# Changing an antibody's interface with a GNAT acetyltransferase

The starting design was an antibody Fv set against a GNAT family N-acetyltransferase from Lactobacillaceae, or possibly one domain of that protein. All structures and binding outcomes described here were computed, not measured.

Target: MICSVIIKNNKLAFQEYKTMSQKLSFQKASENDLEQIVSMYRISFKKLYDRYHDEKTSPYKEPAEVIQRKIRQNSSFFFFITEDRVRVGLIRVMLDPKQPNAKISPLLVLPSFQGQKIAQHALAAIENLFPDIKTWYVDTIKQEDKLVHLYLKCGYKIIEDKNQNIQPGMDLVFFSKES

Starting design: VH: QVQLQQSGAELVKPGASVKLSCKASGYTFTDHNIYWVKQRPGQGLEWIGEIDPDEGDTNFNEKFKSKATLTVDKSSSTAYMQLSSLTSEDSAVYYCTRLPSRAYWGQGTLVTVSA VL: DIQMTQSPASLSVSVGETVTITCRASENLDGLLAWYQQKQGKSPQLLVYAAKFLADGVPSRFSGSGSGTQYSLKINSLQSEDFGSYYCQHKDDDTVTFGGGTKLEIK

This is the structural model for those sequences.
């Protein structure tokens, strides 16, 4: 198994993780990738937006300038999830400035590339890029059973006292995983 | 090196059932859904359904929900499709395939339904 | 069910020409449209994903466009290696739909 070493310098934009059965890699995104990231947001979150009409928390219509600000943030990293030189998904890692904690927000796989365990493999592999992180956090919609089961299958545990009602029929559920 | 090897041609009578196989090699079988596709002569491709070989979950085109049953055998890395209550409309070539990013197709299995 | 109509079904053209292949859907695809090239005896190869993004290594003479119900693949300055069959495909997390294919032949 060959593992890539993360270099903290922003000039190194590519990390590769390779397994025996699947070649996924992480490619750090830059401001030059803004159009593609926005497109991935619009494509990947449309179904959830249509189902819940969530104007408060949904990334579906997040303005490009807000996404651009997230790319620029010191503690926020967008990575394309790449398979065979195709950018099949996107994962954003948000580092806590004072604790060895990270939050994933968002994680998406383009709908056309689902059915390959990409999200599951990316969640496992992203920890190798951040070996100093002890605790990982994620949240999703409680009513979306497939998303909830994804995180449970990946070793995440529900934080029982933290559920947040967003609107009738839509609750956020929060997860943590110890590395 | 990804390979999907399908079972041989079938000649069957109306009202019968047939079970087609698709043996996978060259990759981790449980990592990729198996898709089944129908092609009648001179017609386009129709998606029948898909199966997650890890969990056994299935998803079907509504047109085929009562016609097709999808299963897997993890130990042999083989997917199966059973077609029931066969009519002449079911005469076609049936493909198994692995999507997406690098689409791999089996060679197809001809099913002929004849009285 | 989504119906997808791909046109033309076949096309006879010369090297150096510009070709446009279209794919029309019965409903909005939300940009979830891919283009594949298949040469005889080979598996399909992805050219364009999410309507307009080229797979890495695909020559820039290929471009995808469109939204909603209408999508196009354009090949500028056709090369001899571009002959073969082309398919549009819609896939989301629920459904898979294919276009009927376009066979691109040497004139």
């Amino acid at each position: 198994m060959i593992c890539s070493v993360i270099i903290k310098n922003n000039k190194l934009a590519f990390q590769e993780y390779k397994t025996m059965s699947q070649k996924l890699s992480f490619q750090k995104a830059s401001e030059n990738d803004l159009e593609q990231i926005v497109s991935m947001y619009r494509i990947s979150f449309k179904k959830l937006y249509d189902r819940y009409h969530d104007e408060k928390t949904s990334p579906y219509k997040e303005p490009a300038e807000v996404i651009q600000r997230k790319i620029r943030q010191n503690s926020s990293f967008f990575f394309f999830i790449t398979e065979d030189r195709v950018r099949v998904g996107l994962i954003r890692v948000m580092l806590d400035p004072k604790q060895p904690n990270a939050k994933i927000s968002p994680l998406l796989v383009l709908p056309s590339f689902q059915g390959q365990k990409i999200a599951q493999h990316a969640l496992a592999a992203i920890e190798n890029l951040f070996p100093d992180i002890k605790t990982w956090y994620v949240d999703t919609i409680k009513q979306e059973d497939k998303l909830v089961h994804l995180y449970l299958k990946c070793g995440y545990k529900i934080i029982e006292d933290k559920n947040q009602n967003i609107q009738p029929g839509m609750d956020l559920v929060f997860f943590s995983k110890e590395s | 090196q990804v390979q999907l090897q399908q079972s041989g041609a079938e000649l069957v009578k109306p009202g019968a059932s047939v079970k087609l196989s698709c043996k996978a090699s060259g990759y981790t079988f449980t990592d990729h859904n198996i898709y089944w596709v129908k092609q009648r002569p001179g017609q386009g491709l129709e998606w029948i359904g898909e199966i997650d070989p890890d969990e056994g979950d299935t998803n079907f085109n509504e047109k085929f929900k009562s016609k097709a049953t999808l299963t897997v055998d993890k130990s042999s890395s083989t997917a199966y499709m059973q077609l029931s209550s066969l009519t002449s409309e079911d005469s076609a070539v049936y493909y198994c395939t692995r999507l997406p990013s690098r689409a791999y197709w089996g060679q197809g299995t001809l099913v002929t339904v004849s009285a | 069910d989504i119906q997808m109509t791909q046109s033309p079904a076949s096309l006879s053209v010369s090297v150096g020409e510009t070709v446009t292949i279209t794919c029309r859907a019965s409903e909005n695809l939300d940009g979830l449209l891919a283009w594949y090239q298949q040469k005889q005896g080979k598996s399909p190869q992805l050219l364009v994903y999410a309507a307009k993004f080229l797979a890495d290594g695909v020559p820039s003479r290929f471009s995808g466009s469109g939204s909603g119900t209408q999508y196009s693949l354009k090949i500028n300055s056709l090369q001899s290696e571009d002959f073969g069959s082309y398919y549009c495909q819609h896939k989301d997390d629920d459904t898979v739909t294919f276009g009927g294919g376009t066979k691109l032949e040497i004139k």

Numbering runs sequentially along each chain. HC and LC mark the antibody's heavy and light chains, and residues with neither label belong to the target.

The Fv sat over the target's L110–K117 loop. From CDR-H3, HC P100 rested on S112, F113 and Q116, while HC S101 hydrogen-bonded to E83. CDR-H1 held G115 and Q116. LC Y49 lay across V86, L110 and F113, and LC L32 covered I43 and P111. Salt bridges joined LC K52 to E35, LC D30 to K46, and LC D93 and LC D94 to K47. This design was the first baseline, the best so far, against which a step was judged.

## Step 1

HC D31Y, HC S101E and LC A55Y were predicted to diminish binding sharply. No reliable pose emerged, so the new contacts were unknown. In the baseline, HC D31 lay against H121 and LC A55 grazed V86, and both gave way to much larger rings. HC S101E put an acid where serine had bonded to E83, so repulsion may have contributed. The starting design was kept.

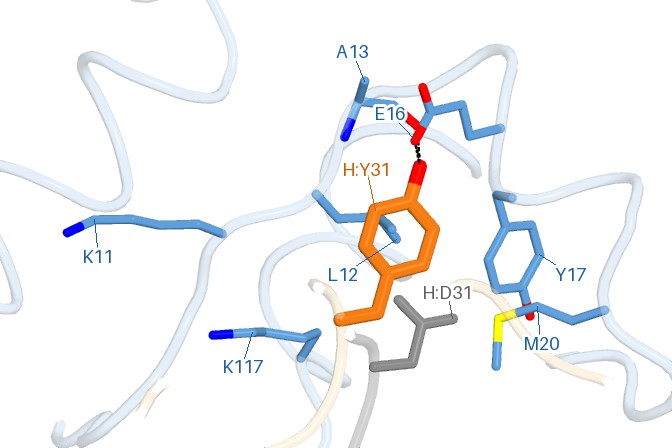
HC D31Y near target Y17, M20 and K117, with the old side chain gray, the new one orange and target residues blue. Dashes in these pictures mark polar contacts in a single prediction; a bond that most other predictions lack is treated as absent in the text.

## Step 2

HC L99G, HC S101A and LC D93I brought a large predicted gain and became the baseline. In CDR-H3, HC L99 had made no lasting contact, whereas the glycine brushed D84 and Q116. HC A101 gave up the serine's bond to E83 and nestled against V86 and F113, a nonpolar surface suited to a methyl group. In CDR-L3, LC I93 traded the K47 salt bridge for packing on Q114.

The pose shifted. HC H32 left Q116 to hydrogen-bond with E83, HC Y35 bonded to Q116, and HC R98 paired with D84, while HC N33 lost its backbone bond to G115. Smaller side chains may have let CDR-H3 settle differently, but no single change could be credited.

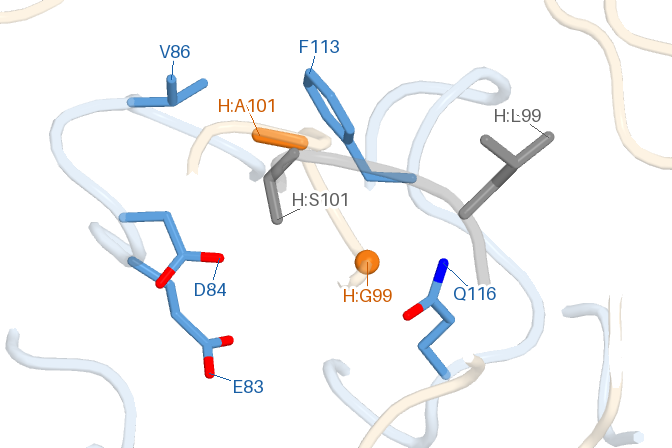
HC S101A and HC L99G with target E83, D84, V86, F113 and Q116.

## Step 3

With HC G99T, HC Y104F and LC Y49L, predicted affinity was about unchanged, and the baseline stayed. HC T99 packed on Q116, while HC F104 lost the tyrosine's contact with D84. The framework residue LC Y49 had bonded to Q36 and the R87 backbone and covered V86, R87, L110 and F113; leucine reached only F113. The Fv shifted, losing the polar links to E83, Q116 and D84 gained in step 2 but recovering the HC N33 backbone bond to G115. This alternative seating may have offset the losses.

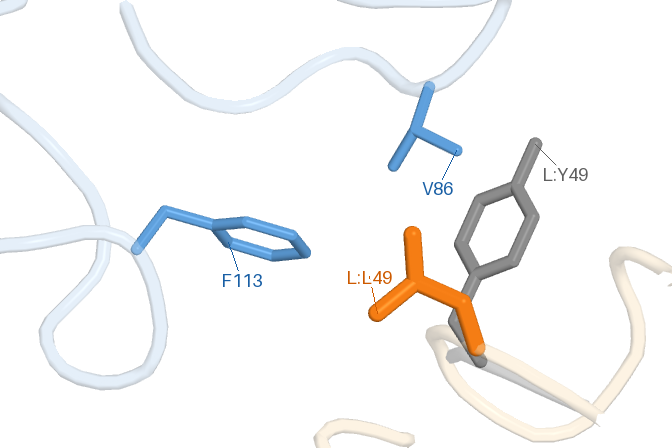
LC Y49L beside target V86 and F113, with the old binder laid onto the new pose.

## Step 4

Predicted affinity decreased steeply with HC H32F, HC N33Q and LC Y49F, and the changes were dropped. In CDR-H1, HC F32 still touched E83 but could not hydrogen-bond to it, and HC Q33 bonded to the G115 backbone instead of packing on Q116. LC F49 kept the ring's packing but lost the bonds to Q36 and R87. Step 3 had tolerated losing those bonds, which cast some suspicion on the CDR-H1 changes, particularly a nonpolar ring against a carboxylate.

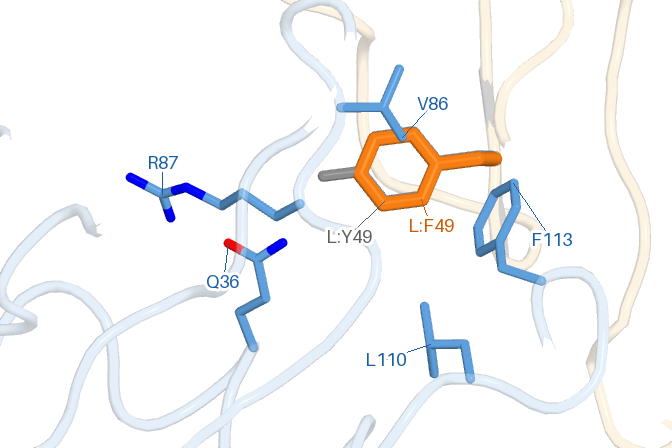
LC Y49F among target Q36, V86, R87, L110 and F113.

## Step 5

HC G26Y, HC D31F and HC P100Y gave a predicted loss and were not kept. In CDR-H1, HC Y26 found no stable partner where glycine had grazed Q22, and HC F31 added S21 to the existing H121 contact. HC Y100 kept the proline's contacts with E83 and I118 but exchanged F113 for Q116. Losing proline's rigidity and its fit against F113 may have outweighed the added aromatic surface.

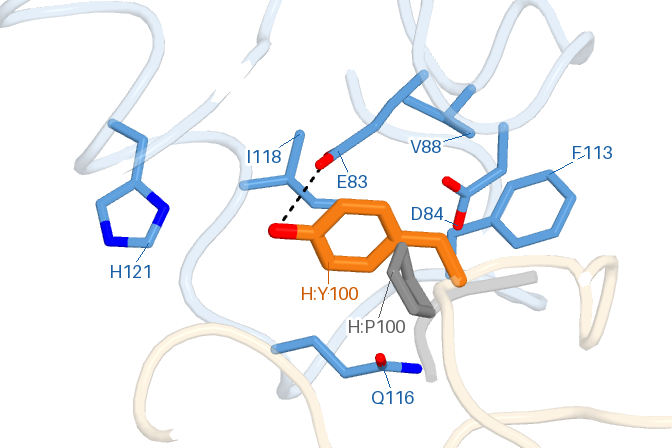
HC P100Y with target E83, F113, Q116 and I118.

## Step 6

HC A103R, LC F53R and LC I93L led to a large predicted loss, leaving the baseline in place. The variant had no dependable pose from which to read contacts. HC A103 had sat at the edge of D84 and R85, LC F53 on the helix at Q36 and S39, and LC I93 on Q114. Two long, charged arginines may have been hard to accommodate, although the leucine could not be cleared.

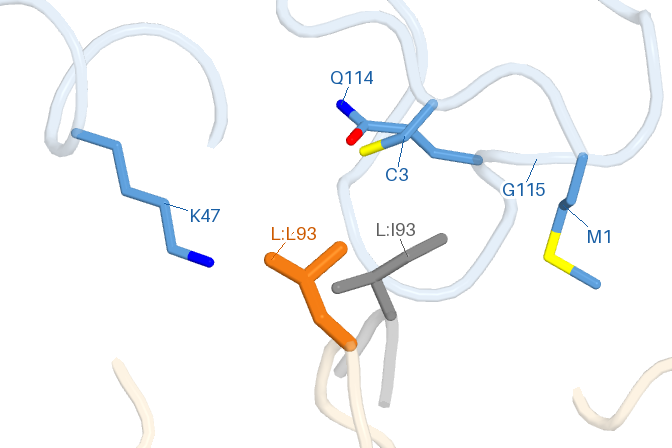
LC I93L near target K47, Q114 and G115, with the variant laid onto the earlier design's pose.

## Step 7

LC L32M and LC I93D were predicted to diminish binding greatly and were discarded. In CDR-L1, methionine covered I43 and P111 just as leucine had. LC D93 left Q114 and restored the original K47 salt bridge. These contacts did not explain so large a drop. A flexible methionine may have fitted less snugly, or the exposed ion pair may have been worth little against the cost of stripping water from it.

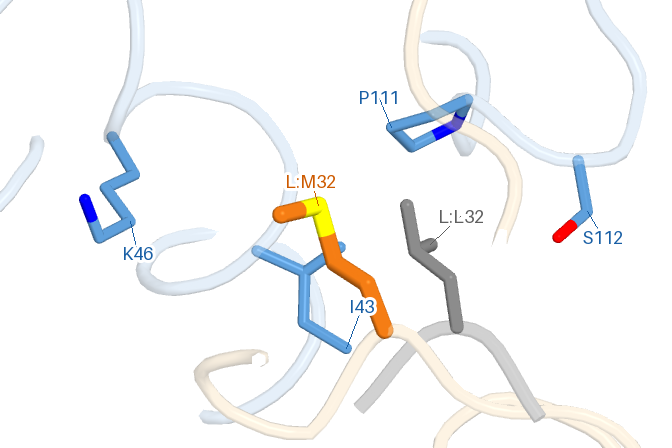
LC L32M beside target I43, K46, P111 and S112.

## Step 8

For HC D31E, HC D54Q and HC G99D, predicted affinity decreased, so the baseline held. HC E31 lay on H121 as aspartate had. In CDR-H2, HC D54 had formed a salt bridge with K117, which the neutral glutamine only skimmed. HC D99 pressed on Q116, and HC Y35 lost its bond to that residue. Both lost links were plausible costs, as was a new acid near D84.

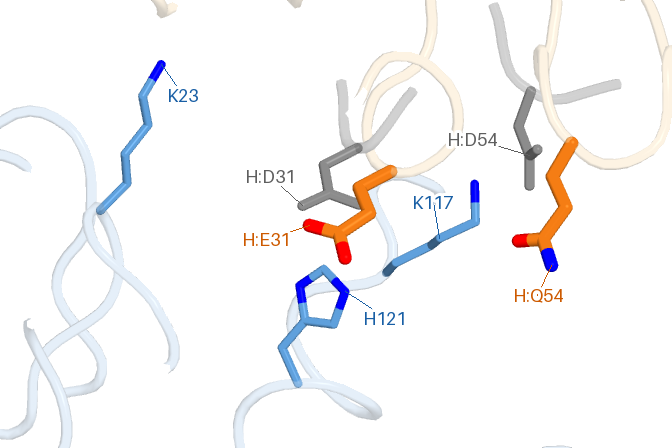
HC D31E and HC D54Q with target K23, K117 and H121.

## Step 9

HC N33L, HC G99Y and LC A55D produced a large predicted loss and were set aside. HC L33 stayed on Q116 without asparagine's polar amide, and HC Y99 packed there too, possibly crowding it. In CDR-L2, LC D55 only grazed V86. Its neighbor LC D56 gained a salt bridge with R85 but lost its backbone hydrogen bonding there, while HC R102 bonded to the D84 backbone. The new polar links evidently did not compensate.

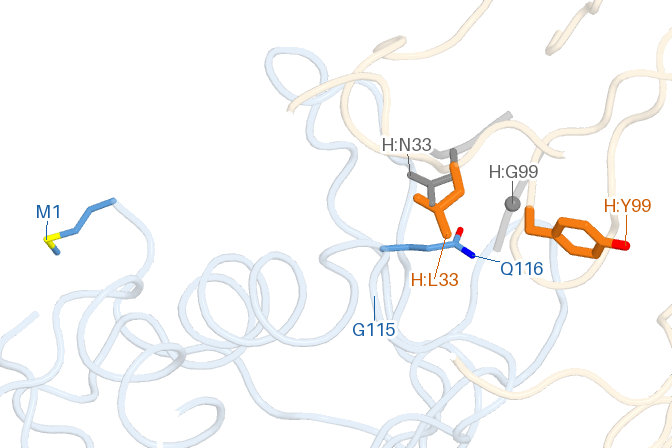
HC G99Y and HC N33L near target G115 and Q116.

## Step 10

HC H32Y, HC A101I and LC L29I were predicted to diminish binding, and none was carried forward. HC Y32 preserved the hydrogen bond to E83 and packed against it. HC I101 extended beyond V86 and F113 to the charged D84, and LC residue 29 remained off the target. HC Y35 and HC Y104 added contacts with Q116 and D84, respectively, but the HC D54 salt bridge to K117 disappeared. The extra bulk may have nudged the heavy chain out of its best fit.

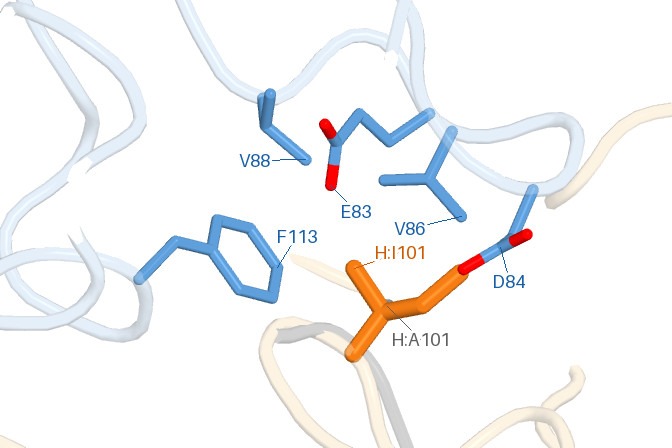
HC A101I among target E83, D84, V86 and F113.

## Step 11

LC D56Y with LC K91R yielded a predicted loss, and the baseline was retained. LC Y56 kept the packing and main-chain pairing with R85, but lost further backbone hydrogen bonding and the charge that complemented this arginine. In CDR-L3, LC R91 held S112 much as lysine had, and LC D92 gained a salt bridge with K47. The contacts changed too little to identify a cause.

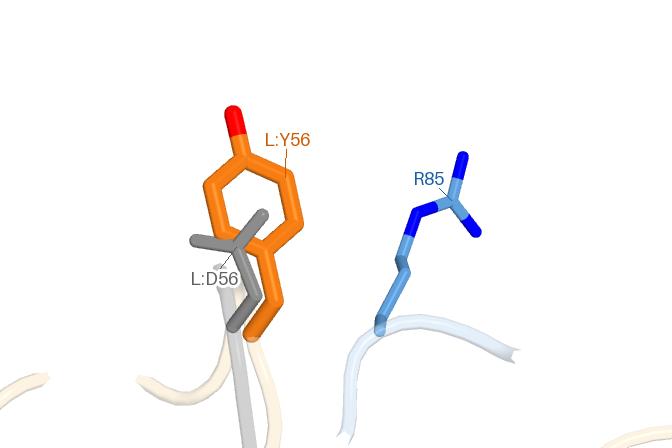
LC D56Y beside target R85.

## Step 12

With HC H32Y and LC D30H, predicted affinity decreased, and the pair was rejected. This time HC Y32 left E83 for Q116. LC H30 touched I43 instead of forming the aspartate's salt bridge with K46. The Fv moved, gaining CDR-H1 contacts with G115 and K117 but losing the HC Y35 bond to Q116 and the salt bridges from HC D54 and HC R98. Since step 3 had tolerated a similar shift, the missing K46 pairing or the larger ring at HC 32 seemed likelier causes.

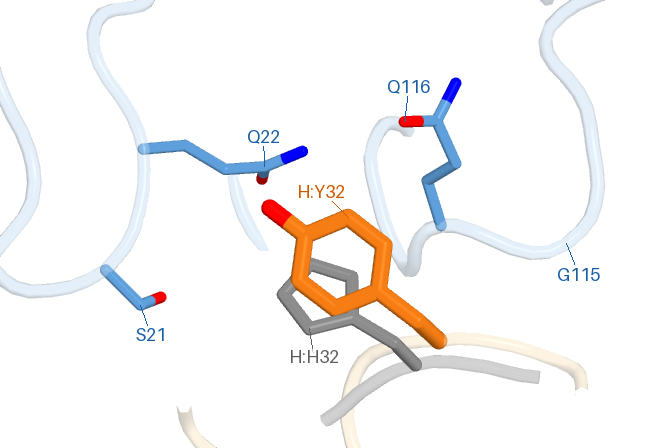
HC H32Y near target G115 and Q116, with the old binder laid onto the new pose.

## Step 13

HC G26P, LC Y49I and LC A55D left predicted affinity essentially level, so the baseline stood. HC P26 brushed M20 instead of Q22, LC I49 retained only F113 of the tyrosine's partners, and LC D55 drew clear of the target. The pose shifted away from the heavy-chain polar links to E83, Q116 and K117. In exchange, HC D31 bonded to H121, HC H32 packed on Q116 and HC N33 bonded to G115. As in step 3, a smaller aliphatic residue at LC 49 was tolerated alongside a reseated Fv.

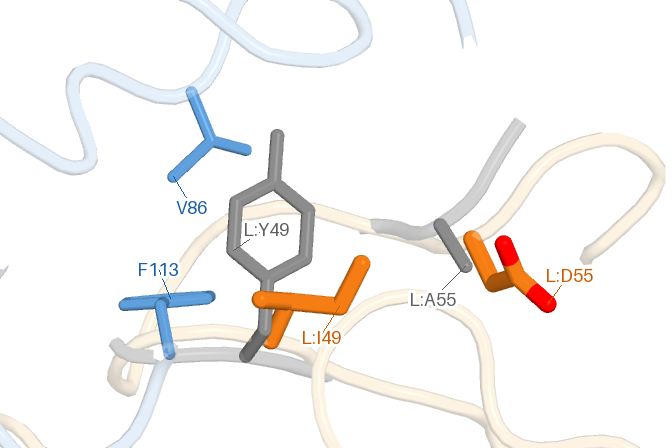
LC Y49I and LC A55D near target V86 and F113, with the old binder laid onto the new pose.

## Step 14

HC G99M and HC A101I together caused a large predicted loss and were abandoned. HC M99 found no lasting contact, like the original leucine. HC I101 kept F113 but moved from V86 to the acidic E83. In the shifted pose, HC H32 returned from E83 to Q116 and HC N33 to G115, while HC Y35 and HC D54 lost their polar links. Both changes enlarged positions that step 2 had trimmed, suggesting limited room in this part of CDR-H3.

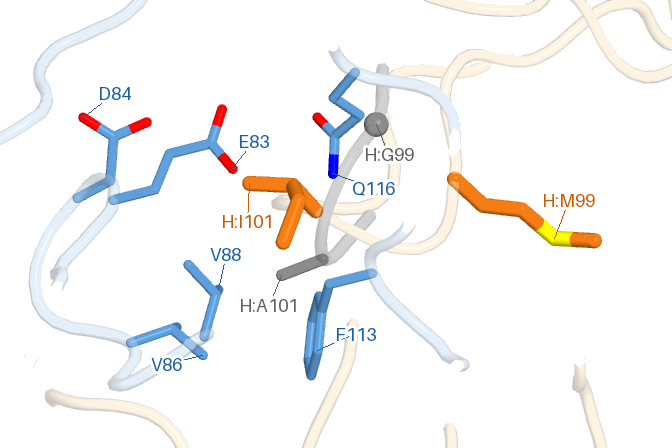
HC A101I and HC G99M with target E83, V86, F113 and Q116.

## Step 15

HC R102F and LC A55V were predicted to boost binding and were carried forward. HC R102 had only skimmed S112, and phenylalanine made no stable target contact, so any benefit from it was probably indirect. LC V55 packed against R85, which alanine had merely grazed; a small branched side chain could suit arginine's aliphatic stem. HC N33 gained a backbone hydrogen bond with Q116 and LC K91 bonded to the S112 backbone, while LC I93 left Q114. Neither change was tested alone.

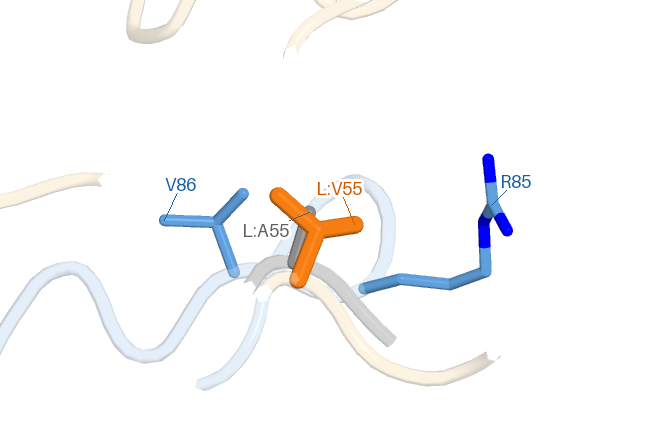
LC A55V beside target R85 and V86.

## The final design and what the target favored

The best design carried HC L99G, HC S101A, HC R102F, LC A55V and LC D93I. It had a confidently modelled interface and a large predicted gain over the start.

Final design: VH: QVQLQQSGAELVKPGASVKLSCKASGYTFTDHNIYWVKQRPGQGLEWIGEIDPDEGDTNFNEKFKSKATLTVDKSSSTAYMQLSSLTSEDSAVYYCTRGPAFAYWGQGTLVTVSA VL: DIQMTQSPASLSVSVGETVTITCRASENLDGLLAWYQQKQGKSPQLLVYAAKFLVDGVPSRFSGSGSGTQYSLKINSLQSEDFGSYYCQHKDIDTVTFGGGTKLEIK

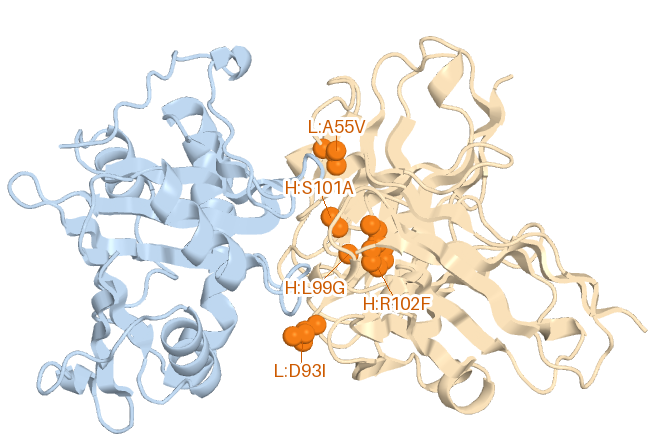
The whole final complex, with the target pale blue, the binder pale orange and side chains that differ from the start as orange spheres.

The predictions favored compact nonpolar residues over the V86, F113 and I118 surface: proline at HC 100 and alanine at HC 101, with glycine beside them at HC 99. Valine at LC 55 against R85 and leucine at LC 32 over I43 and P111 continued that theme. Tyrosine at LC 49 combined broad packing with hydrogen bonds, although leucine and isoleucine were tolerated in shifted poses.

Around this center, the favored design matched polar partners: HC H32 with E83, HC N33 and HC Y35 with Q116, and LC K91 with S112. Opposite charges paired HC R98 with D84, HC D54 with K117, LC D30 with K46 and LC K52 with E35. An acid at LC 93 to meet K47 was dispensable.

Because changes always came in groups, the cautions remained inferences. The predictions argued against bulky residues at HC 99–101, larger aromatics at HC 31 and HC 32, added acids near E83 and D84, and removing the acids facing K46 and K117. Close fit appeared to matter more than extra contacts.